The target was an ABC-type transport auxiliary lipoprotein component domain-containing protein from Acetobacteraceae.

Target sequence: MNRRLLLTLPLLAGGCSLLPSRPYLETRRYALEPRRPASAPRARAPRGAILLRTLRAGPGMEVRGLRLVRPDGTLDVAFYDEWLAPPADLVESALREWLIASGVFTAVAAPGSRLSTPFVLEAEMVALQAEPGQARAVMTALLLSSAGDLLADPRVLAQRRLEAVVPLPPEATPAAQAAGMQAALGKLFVELESWLVSSVPQIRRR

Starting antibody Fv, with heavy and light chains each numbered sequentially: VH: QITLKESGPTLVKPTQTLTLTCTFSGFPKWKFFDLTSWIRQPPGKALEWLALILGEGNKSNNPSLKSRLTVTKDTSKNQVVLTMTNMDPVDTATYYCARSGFSMEGAYWGQGTLVTVSS VL: DIQMTQSPSSLSTSVGDRVTITCRASQGILNALAWYQQKPGKAPKLLIYEASKLESGVASRFSGSGSGTDFTFTISSLQPEDVATYFCQQRGLLPWTFGQGTKLEIK

Structure prediction before any mutation:
Amino acid sequence: MNRRLLLTLPLLAGGCSLLPSRPYLETRRYALEPRRPASAPRARAPRGAILLRTLRAGPGMEVRGLRLVRPDGTLDVAFYDEWLAPPADLVESALREWLIASGVFTAVAAPGSRLSTPFVLEAEMVALQAEPGQARAVMTALLLSSAGDLLADPRVLAQRRLEAVVPLPPEATPAAQAAGMQAALGKLFVELESWLVSSVPQIRRR
Amino acid sequence: QITLKESGPTLVKPTQTLTLTCTFSGFPKWKFFDLTSWIRQPPGKALEWLALILGEGNKSNNPSLKSRLTVTKDTSKNQVVLTMTNMDPVDTATYYCARSGFSMEGAYWGQGTLVTVSS
Amino acid sequence: DIQMTQSPSSLSTSVGDRVTITCRASQGILNALAWYQQKPGKAPKLLIYEASKLESGVASRFSGSGSGTDFTFTISSLQPEDVATYFCQQRGLLPWTFGQGTKLEIK
Repeated sequence: MNRRLLLTLPLLAGGCSLLPSRPYLETRRYALEPRRPASAPRARAPRGAILLRTLRAGPGMEVRGLRLVRPDGTLDVAFYDEWLAPPADLVESALREWLIASGVFTAVAAPGSRLSTPFVLEAEMVALQAEPGQARAVMTALLLSSAGDLLADPRVLAQRRLEAVVPLPPEATPAAQAAGMQAALGKLFVELESWLVSSVPQIRRR
Repeated sequence: QITLKESGPTLVKPTQTLTLTCTFSGFPKWKFFDLTSWIRQPPGKALEWLALILGEGNKSNNPSLKSRLTVTKDTSKNQVVLTMTNMDPVDTATYYCARSGFSMEGAYWGQGTLVTVSS
Repeated sequence: DIQMTQSPSSLSTSVGDRVTITCRASQGILNALAWYQQKPGKAPKLLIYEASKLESGVASRFSGSGSGTDFTFTISSLQPEDVATYFCQQRGLLPWTFGQGTKLEIK
């Protein structure tokens, strides 16, 4: 008697009725593609070829959700608003296109290219986030030389932490946050280009 | 508490190889672009940068000393090692290690160790 | 290599005075310049980085300015504990290089 009531314990099915039901909300996906202004001058005396290595994601930069730092310093990662791909992949692609458009280098090679490159750029995306009143982008970059000595390891030529901010309106929407982060990244790329121009030796002509 | 300490011989004879170890205490885990530098200061003279090594393993040596210097790291022991060959009396100096984040080289310095090179 | 020319080589002035020290780089380094204080027998202490940014825990009377090739370090009101040697370091290109230093004394 009592044991049959326990077997009819459709309360396990009641567990299914206790599961929260979340209404469908469409996930918004944002492009991250700051473009070099067409009006900006192209360099006339390229420095030679550079290899842009795979951009590393800094801690917490692997996720696609838009990042918001609250006034109390805690991090919120958007559930319904995300980048089209992992941010470091988008930033790498955008940086490659930016450097090609700049004309600073004769070529911008990718990993696995057979092109000989006297220079190498390594970088890490440290932060790309909305904050109270602003959007911030932070990248660390390392410039290496592939020295002509066949047995020599690449040498560090220069290093730089790059940081840019742009203002955000009060109570910025996720779309405004994404646009602000893209604008901050574009401003960071201007600084990175200037840094590369000042740091990469010009190839001597014969 | 965060500290760096240089260790190694304080007296070296000409032509010998100097090996100095920098040991870190109280630091968080190595980050990819954390760097450690070796810098020396001859008595009464300016500082001279010798070498650096990054957490990711890339390095650079001062070209004026390039073939004499080797820098290596052992992140499991929290150590960076400088080796300098063919020591000469002009290499007498206080040797420092320093560790920083990427743009803040020299944020943490060791106390330094005086290395005297004489017969 | 980038040469750093620091001026003056020594300076003697009074408590409360404004102190100015300059560095010039032999080529442009953007803002990649640091200023250090070193007291006898001690390791250098970072005061200013990226030409103008004050290191955490450093007194606000210390400041830096400049970009490109010409840089200035200022103590707004000299204190007795500021007696030291001060020097710049360029961080734009390896090898990093240092100014020869300015020995600061009180009259």

All structures and binding outcomes here were computed predictions, not laboratory measurements.

The first mutant, heavy E56R, replaced a glutamate that lay near the like-charged target E122. It scored below the starting design, which remained the reference. The arginine formed a salt bridge with target E122 but approached target R53, probably trading one repulsion for another.

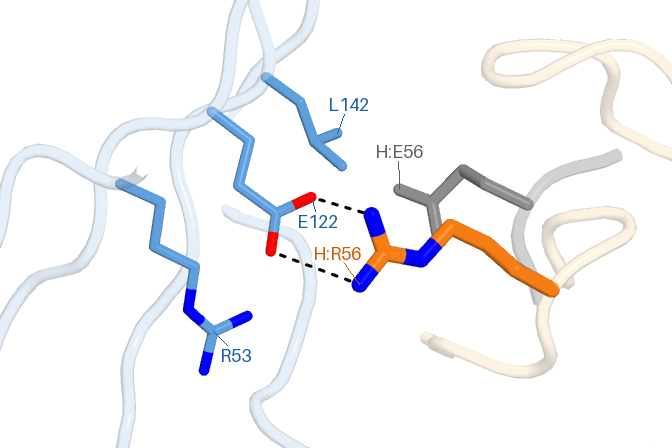
Heavy E56R near target R53, E122 and L142, with the old side chain gray, the new one orange and target residues blue. Dashes in these pictures mark polar contacts in a single prediction; the discussion ignores those that don't recur across predictions.

Light G92Q added a side chain in CDR-L3, where glycine only grazed target L157, A158 and S199. The predicted effect was positive, and this mutant became the reference. The glutamine hydrogen-bonded to target S199, suggesting that a polar side chain could usefully span the gap to that helix, although heavy-chain contacts also shifted.

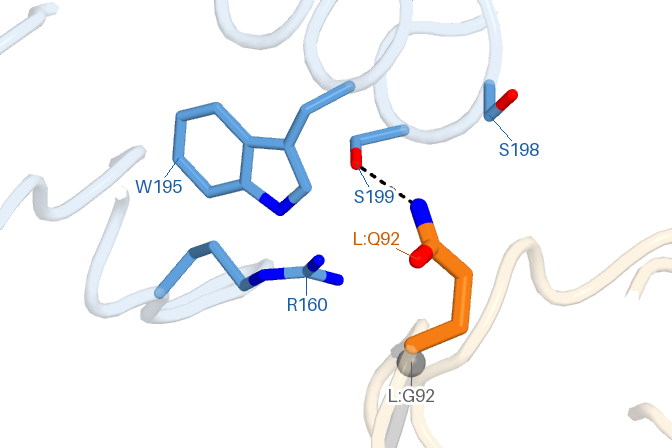
Light G92Q with target R160, W195, S198 and S199.

Heavy S60L altered a CDR-H2 serine that rested against target V156 and hydrogen-bonded to its backbone. The change was computed to be strongly unfavorable and was dropped. The antibody could no longer be placed reliably. Leucine lacks the hydroxyl for that bond and was probably too large to sit so near the strand.

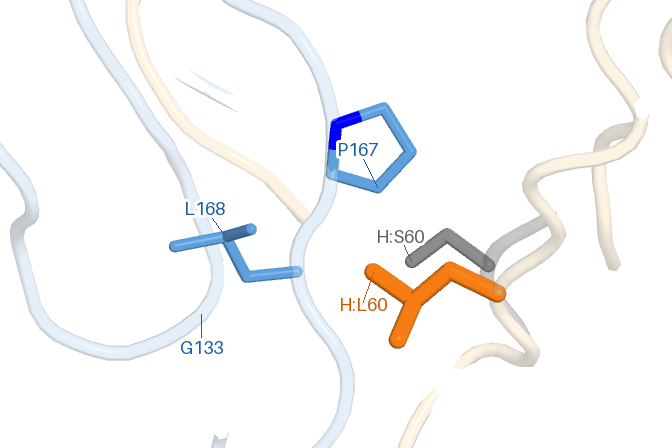
Heavy S60L with target G133, P167 and L168, the old binder superimposed on the new pose.

In CDR-H1, heavy F32D put an acid in place of a ring that lay against target R56. The mutant scored about level with the reference and was not kept. The aspartate formed a salt bridge with that arginine, while neighboring heavy F33 lost several contacts, so gains and losses may have canceled.

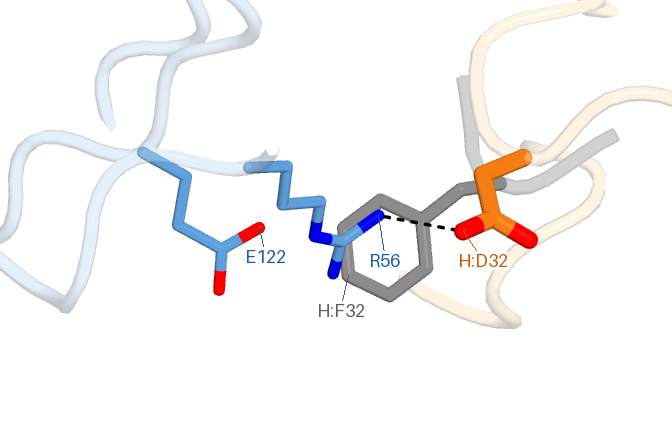
Heavy F32D with target R56 and E122.

Light K53P replaced a CDR-L2 lysine that formed a salt bridge with target E163 while lying near target R161. It was expected to reduce affinity, so the lysine stayed. Proline made no lasting target contact, suggesting that the bridge had been worth more than relief from the nearby positive charge.

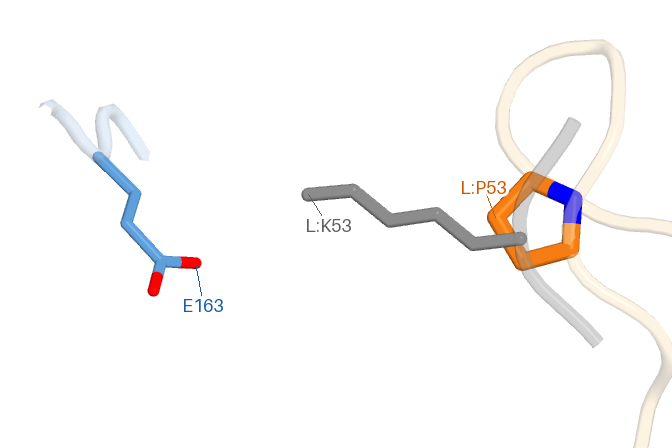
Light K53P with target E163.

Heavy S60W substituted tryptophan for the serine bonded to the backbone of target V156. This mutant scored far below the reference and was discarded. As with leucine, no dependable binding arrangement emerged. Both results pointed to a need for a small hydrogen-bonding residue, without separating the roles of size and hydroxyl.

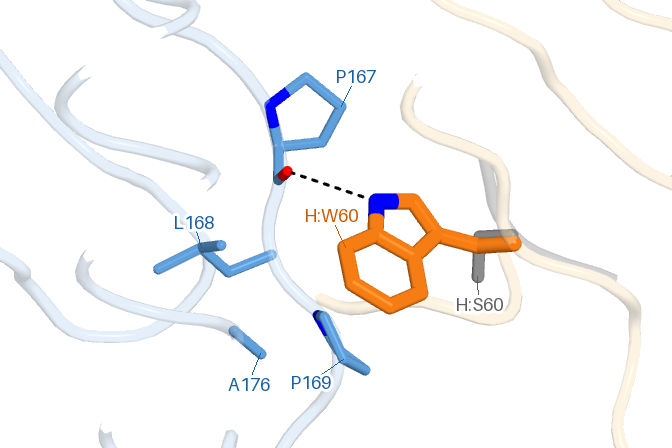
Heavy S60W with target P167, L168, P169 and A176, the old binder superimposed on the new pose.

Heavy F33D exchanged a CDR-H1 phenylalanine that touched target E122, A123, E124, T140 and L142, and whose backbone bonded to target Q159. The change was computed to be favorable and joined light G92Q in the reference. Aspartate touched only target T140, but heavy F32 took over the packing against target E122, A123 and E124. The benefit may therefore have come from making room for the neighboring ring.

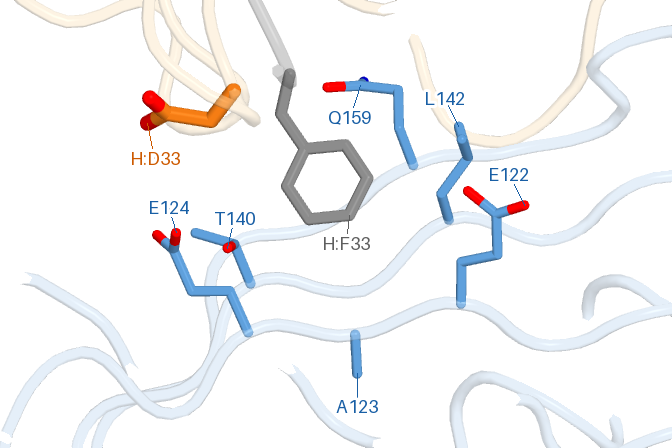
Heavy F33D with target E122, A123, E124, T140, L142 and Q159.

Heavy E56R was then made in this background, where the glutamate formed a salt bridge with target R56 and still lay near target E122. The predicted effect was negative, and glutamate was retained. The new arginine paired with target E122 and touched target L142 but faced target R56, while heavy F32 lost its recently acquired packing. In both backgrounds, a nearby target arginine appeared to disfavor a positive charge here.

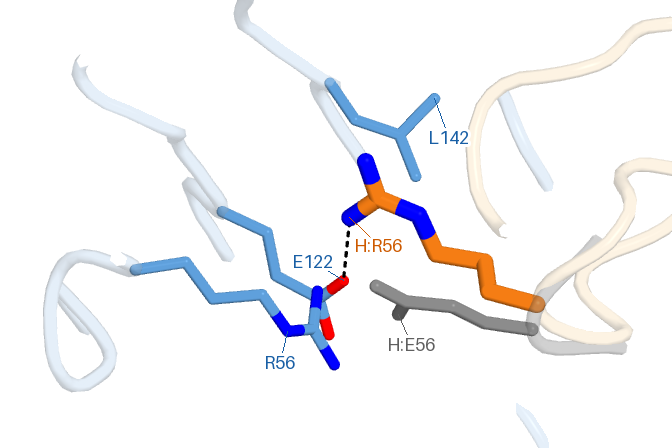
Heavy E56R with target R56, E122 and L142.

Heavy F102Y added a hydroxyl to the CDR-H3 ring nestled among target T140, A141, L142, Q159 and R160. The mutant scored below the reference and was set aside. Tyrosine kept all these contacts except target L142, and heavy E56 lost its salt bridge. The polar tip may have nudged the ring away from a hydrophobic partner.

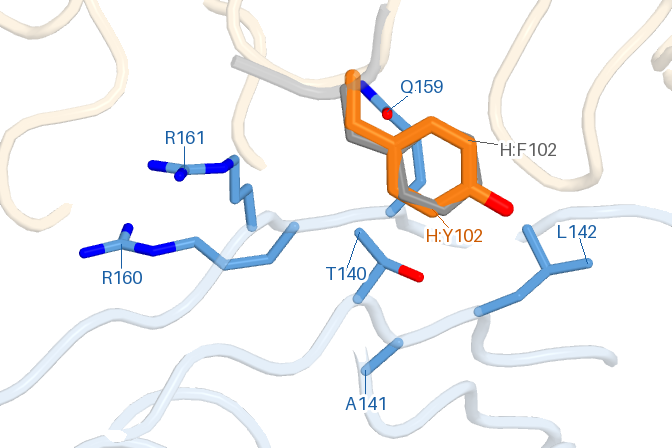
Heavy F102Y with target T140, A141, L142, Q159, R160 and R161.

Heavy L54W enlarged a CDR-H2 residue that leaned on target L142. Affinity was expected to fall sharply, and leucine stayed. The modelled placement became too uncertain to show new contacts, but the indole plausibly overfilled a space suited to leucine.

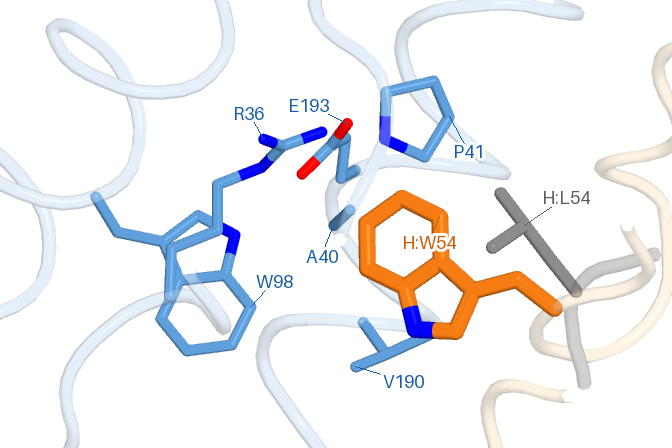
Heavy L54W with target R36, A40, P41, W98, V190 and E193, the old binder superimposed on the new pose.

Heavy G55A added a methyl group to the adjacent glycine, which had no persistent contact with the target. The predicted effect was neutral, leaving the reference unchanged. Alanine did not engage the target either, which probably explained the tolerance.

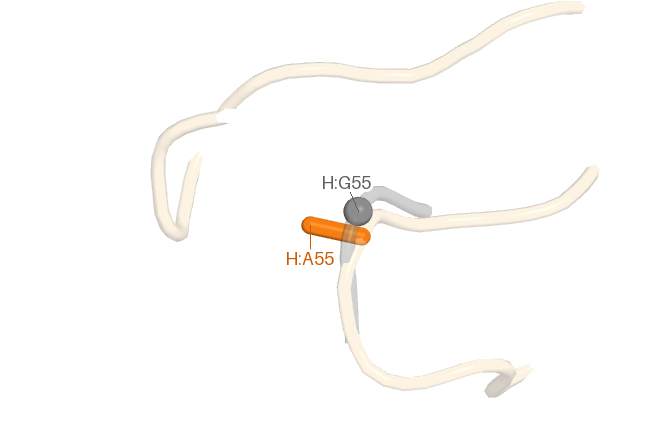
Heavy G55A, with no target residue near enough to draw.

In CDR-H3, heavy S103D replaced a serine lying against target R161. The change was computed to make little difference and was not adopted. Aspartate preserved the contact and added a salt bridge to the same arginine, an attraction perhaps offset by the cost of stripping water from the charges.

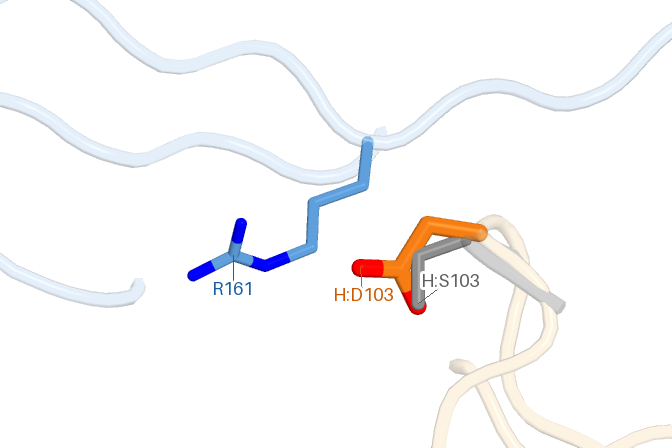
Heavy S103D with target R161.

Heavy K59R swapped basic residues at a CDR-H2 position joined to target V156 by a hydrogen bond between backbones. Predicted affinity was essentially unchanged, and lysine remained. Arginine kept the bond, as might be expected of an interaction that used neither side chain.

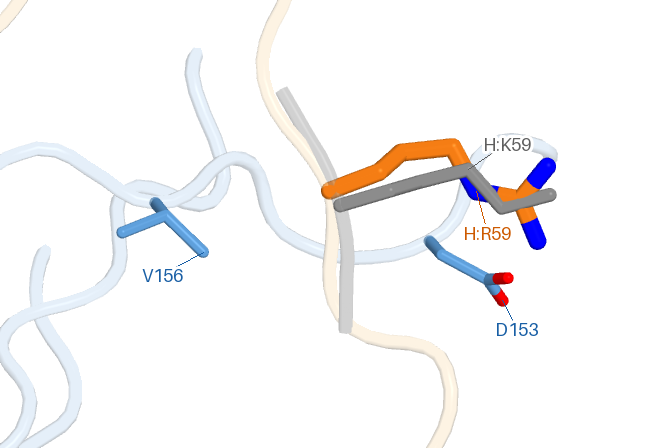
Heavy K59R with target D153 and V156.

Heavy S103Y introduced an aromatic ring where serine touched target R161. The predicted effect was strongly negative, so the reference stood. Tyrosine still touched that arginine, and heavy L35 lost contact with target Q159, which hardly accounted for so large a penalty. Since aspartate had been tolerated, bulk was a possible cause.

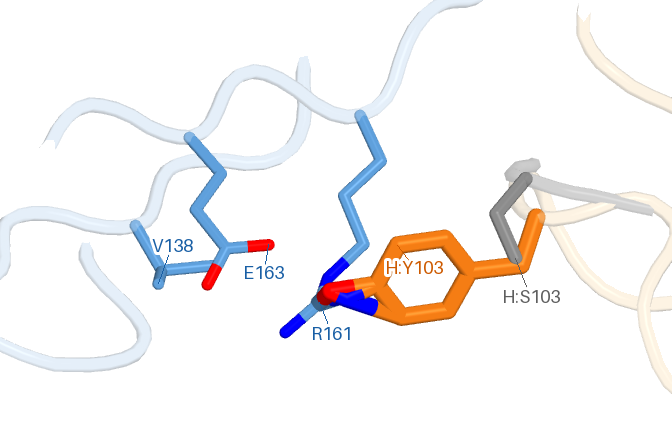
Heavy S103Y with target V138, R161 and E163.

Light L30Y replaced a CDR-L1 leucine packed against the target helix at W195 and S198. The change was computed to be unfavorable and was not carried forward. Tyrosine instead touched target R160 and hydrogen-bonded to target E191, apparently a poor exchange for the leucine's fit against the helix.

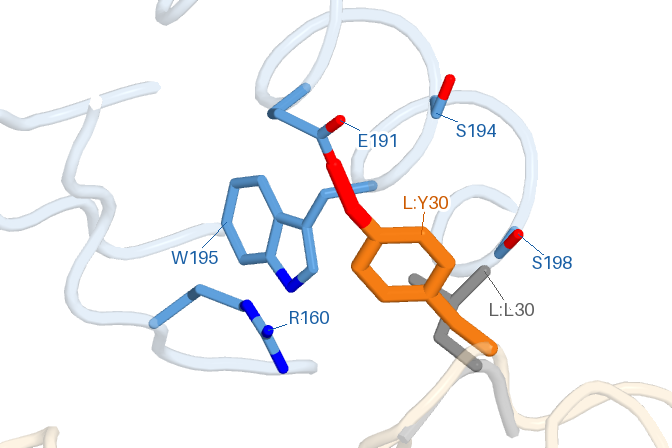
Light L30Y with target R160, E191, S194, W195 and S198.

Light R91Y altered a CDR-L3 arginine that only brushed target Q159. It was expected to enhance affinity, and the mutant became the reference. Tyrosine made only glancing contact with target Q159 and R160, so its own contacts did not explain the gain. Elsewhere, heavy F32 reached target L142 and heavy L54 reached target V156, though light L94 lost a backbone bond to target L157. This repacking, or the removal of a positive charge near target R160, may have helped.

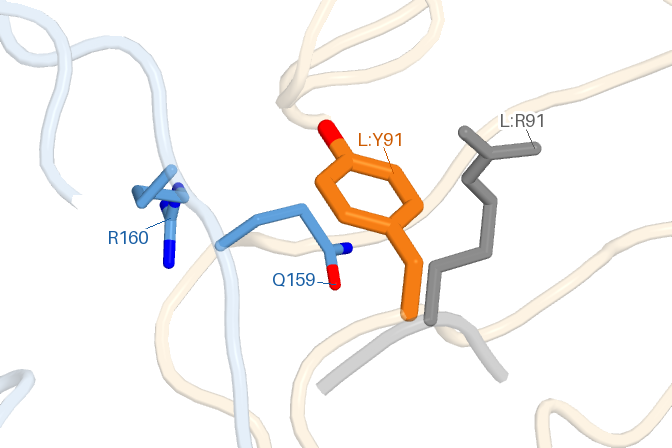
Light R91Y with target Q159 and R160.

Heavy F102T shortened the residue that contacted target T140, A141, L142, Q159 and R160 and bonded through its backbone to target Q159. The mutant scored below the reference, and phenylalanine was kept. Threonine gained a hydrogen bond to the backbone of target R161 but lost target T140, A141 and L142. Both replacements at this position had given up target L142, suggesting that this hydrophobic contact mattered.

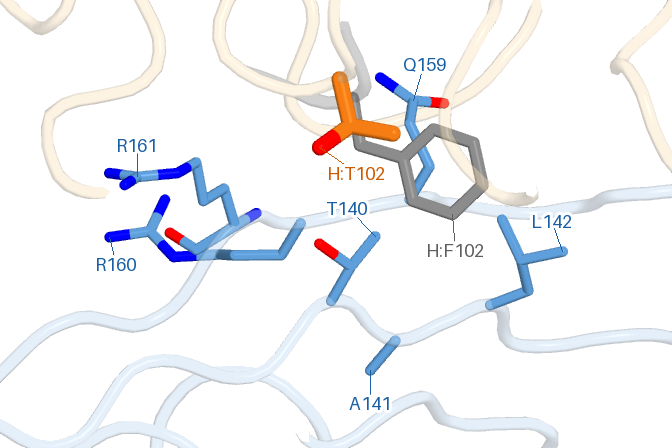
Heavy F102T with target T140, A141, L142, Q159, R160 and R161.

The best design overall combined light G92Q, heavy F33D and light R91Y. It scored far above the starting design, and its interface was predicted with confidence.

Final sequence: VH: QITLKESGPTLVKPTQTLTLTCTFSGFPKWKFDDLTSWIRQPPGKALEWLALILGEGNKSNNPSLKSRLTVTKDTSKNQVVLTMTNMDPVDTATYYCARSGFSMEGAYWGQGTLVTVSS VL: DIQMTQSPSSLSTSVGDRVTITCRASQGILNALAWYQQKPGKAPKLLIYEASKLESGVASRFSGSGSGTDFTFTISSLQPEDVATYFCQQYQLLPWTFGQGTKLEIK

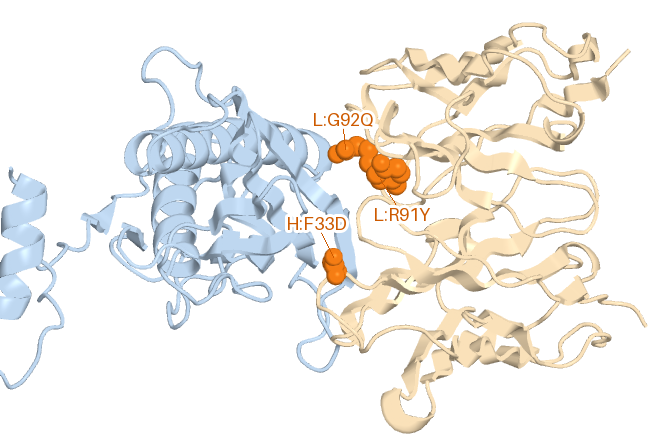
The final complex, with the target pale blue, the binder pale orange and side chains that differ from the start as orange spheres.

Against this target, the predictions favored closely fitted hydrophobic side chains: phenylalanine at heavy 102 across the target strands bearing L142 and Q159, leucine at heavy 54 against target L142 and V156, and leucine at light 30 against target W195. They also favored serine at heavy 60 for the backbone of target V156, glutamine at light 92 for target S199, and lysine at light 53 for target E163. Aspartate was preferred at heavy 33, where it seemed to let heavy F32 pack broadly, and tyrosine was preferred over arginine at light 91.

The predictions disfavored added bulk at heavy 54, 60 and 103, tyrosine at light 30, proline at light 53, arginine at heavy 56, and either hydroxyl-bearing replacement at heavy 102. New salt bridges from heavy 32, 56 and 103 brought no computed gain, so a nearby opposite charge was not sufficient reason for a change.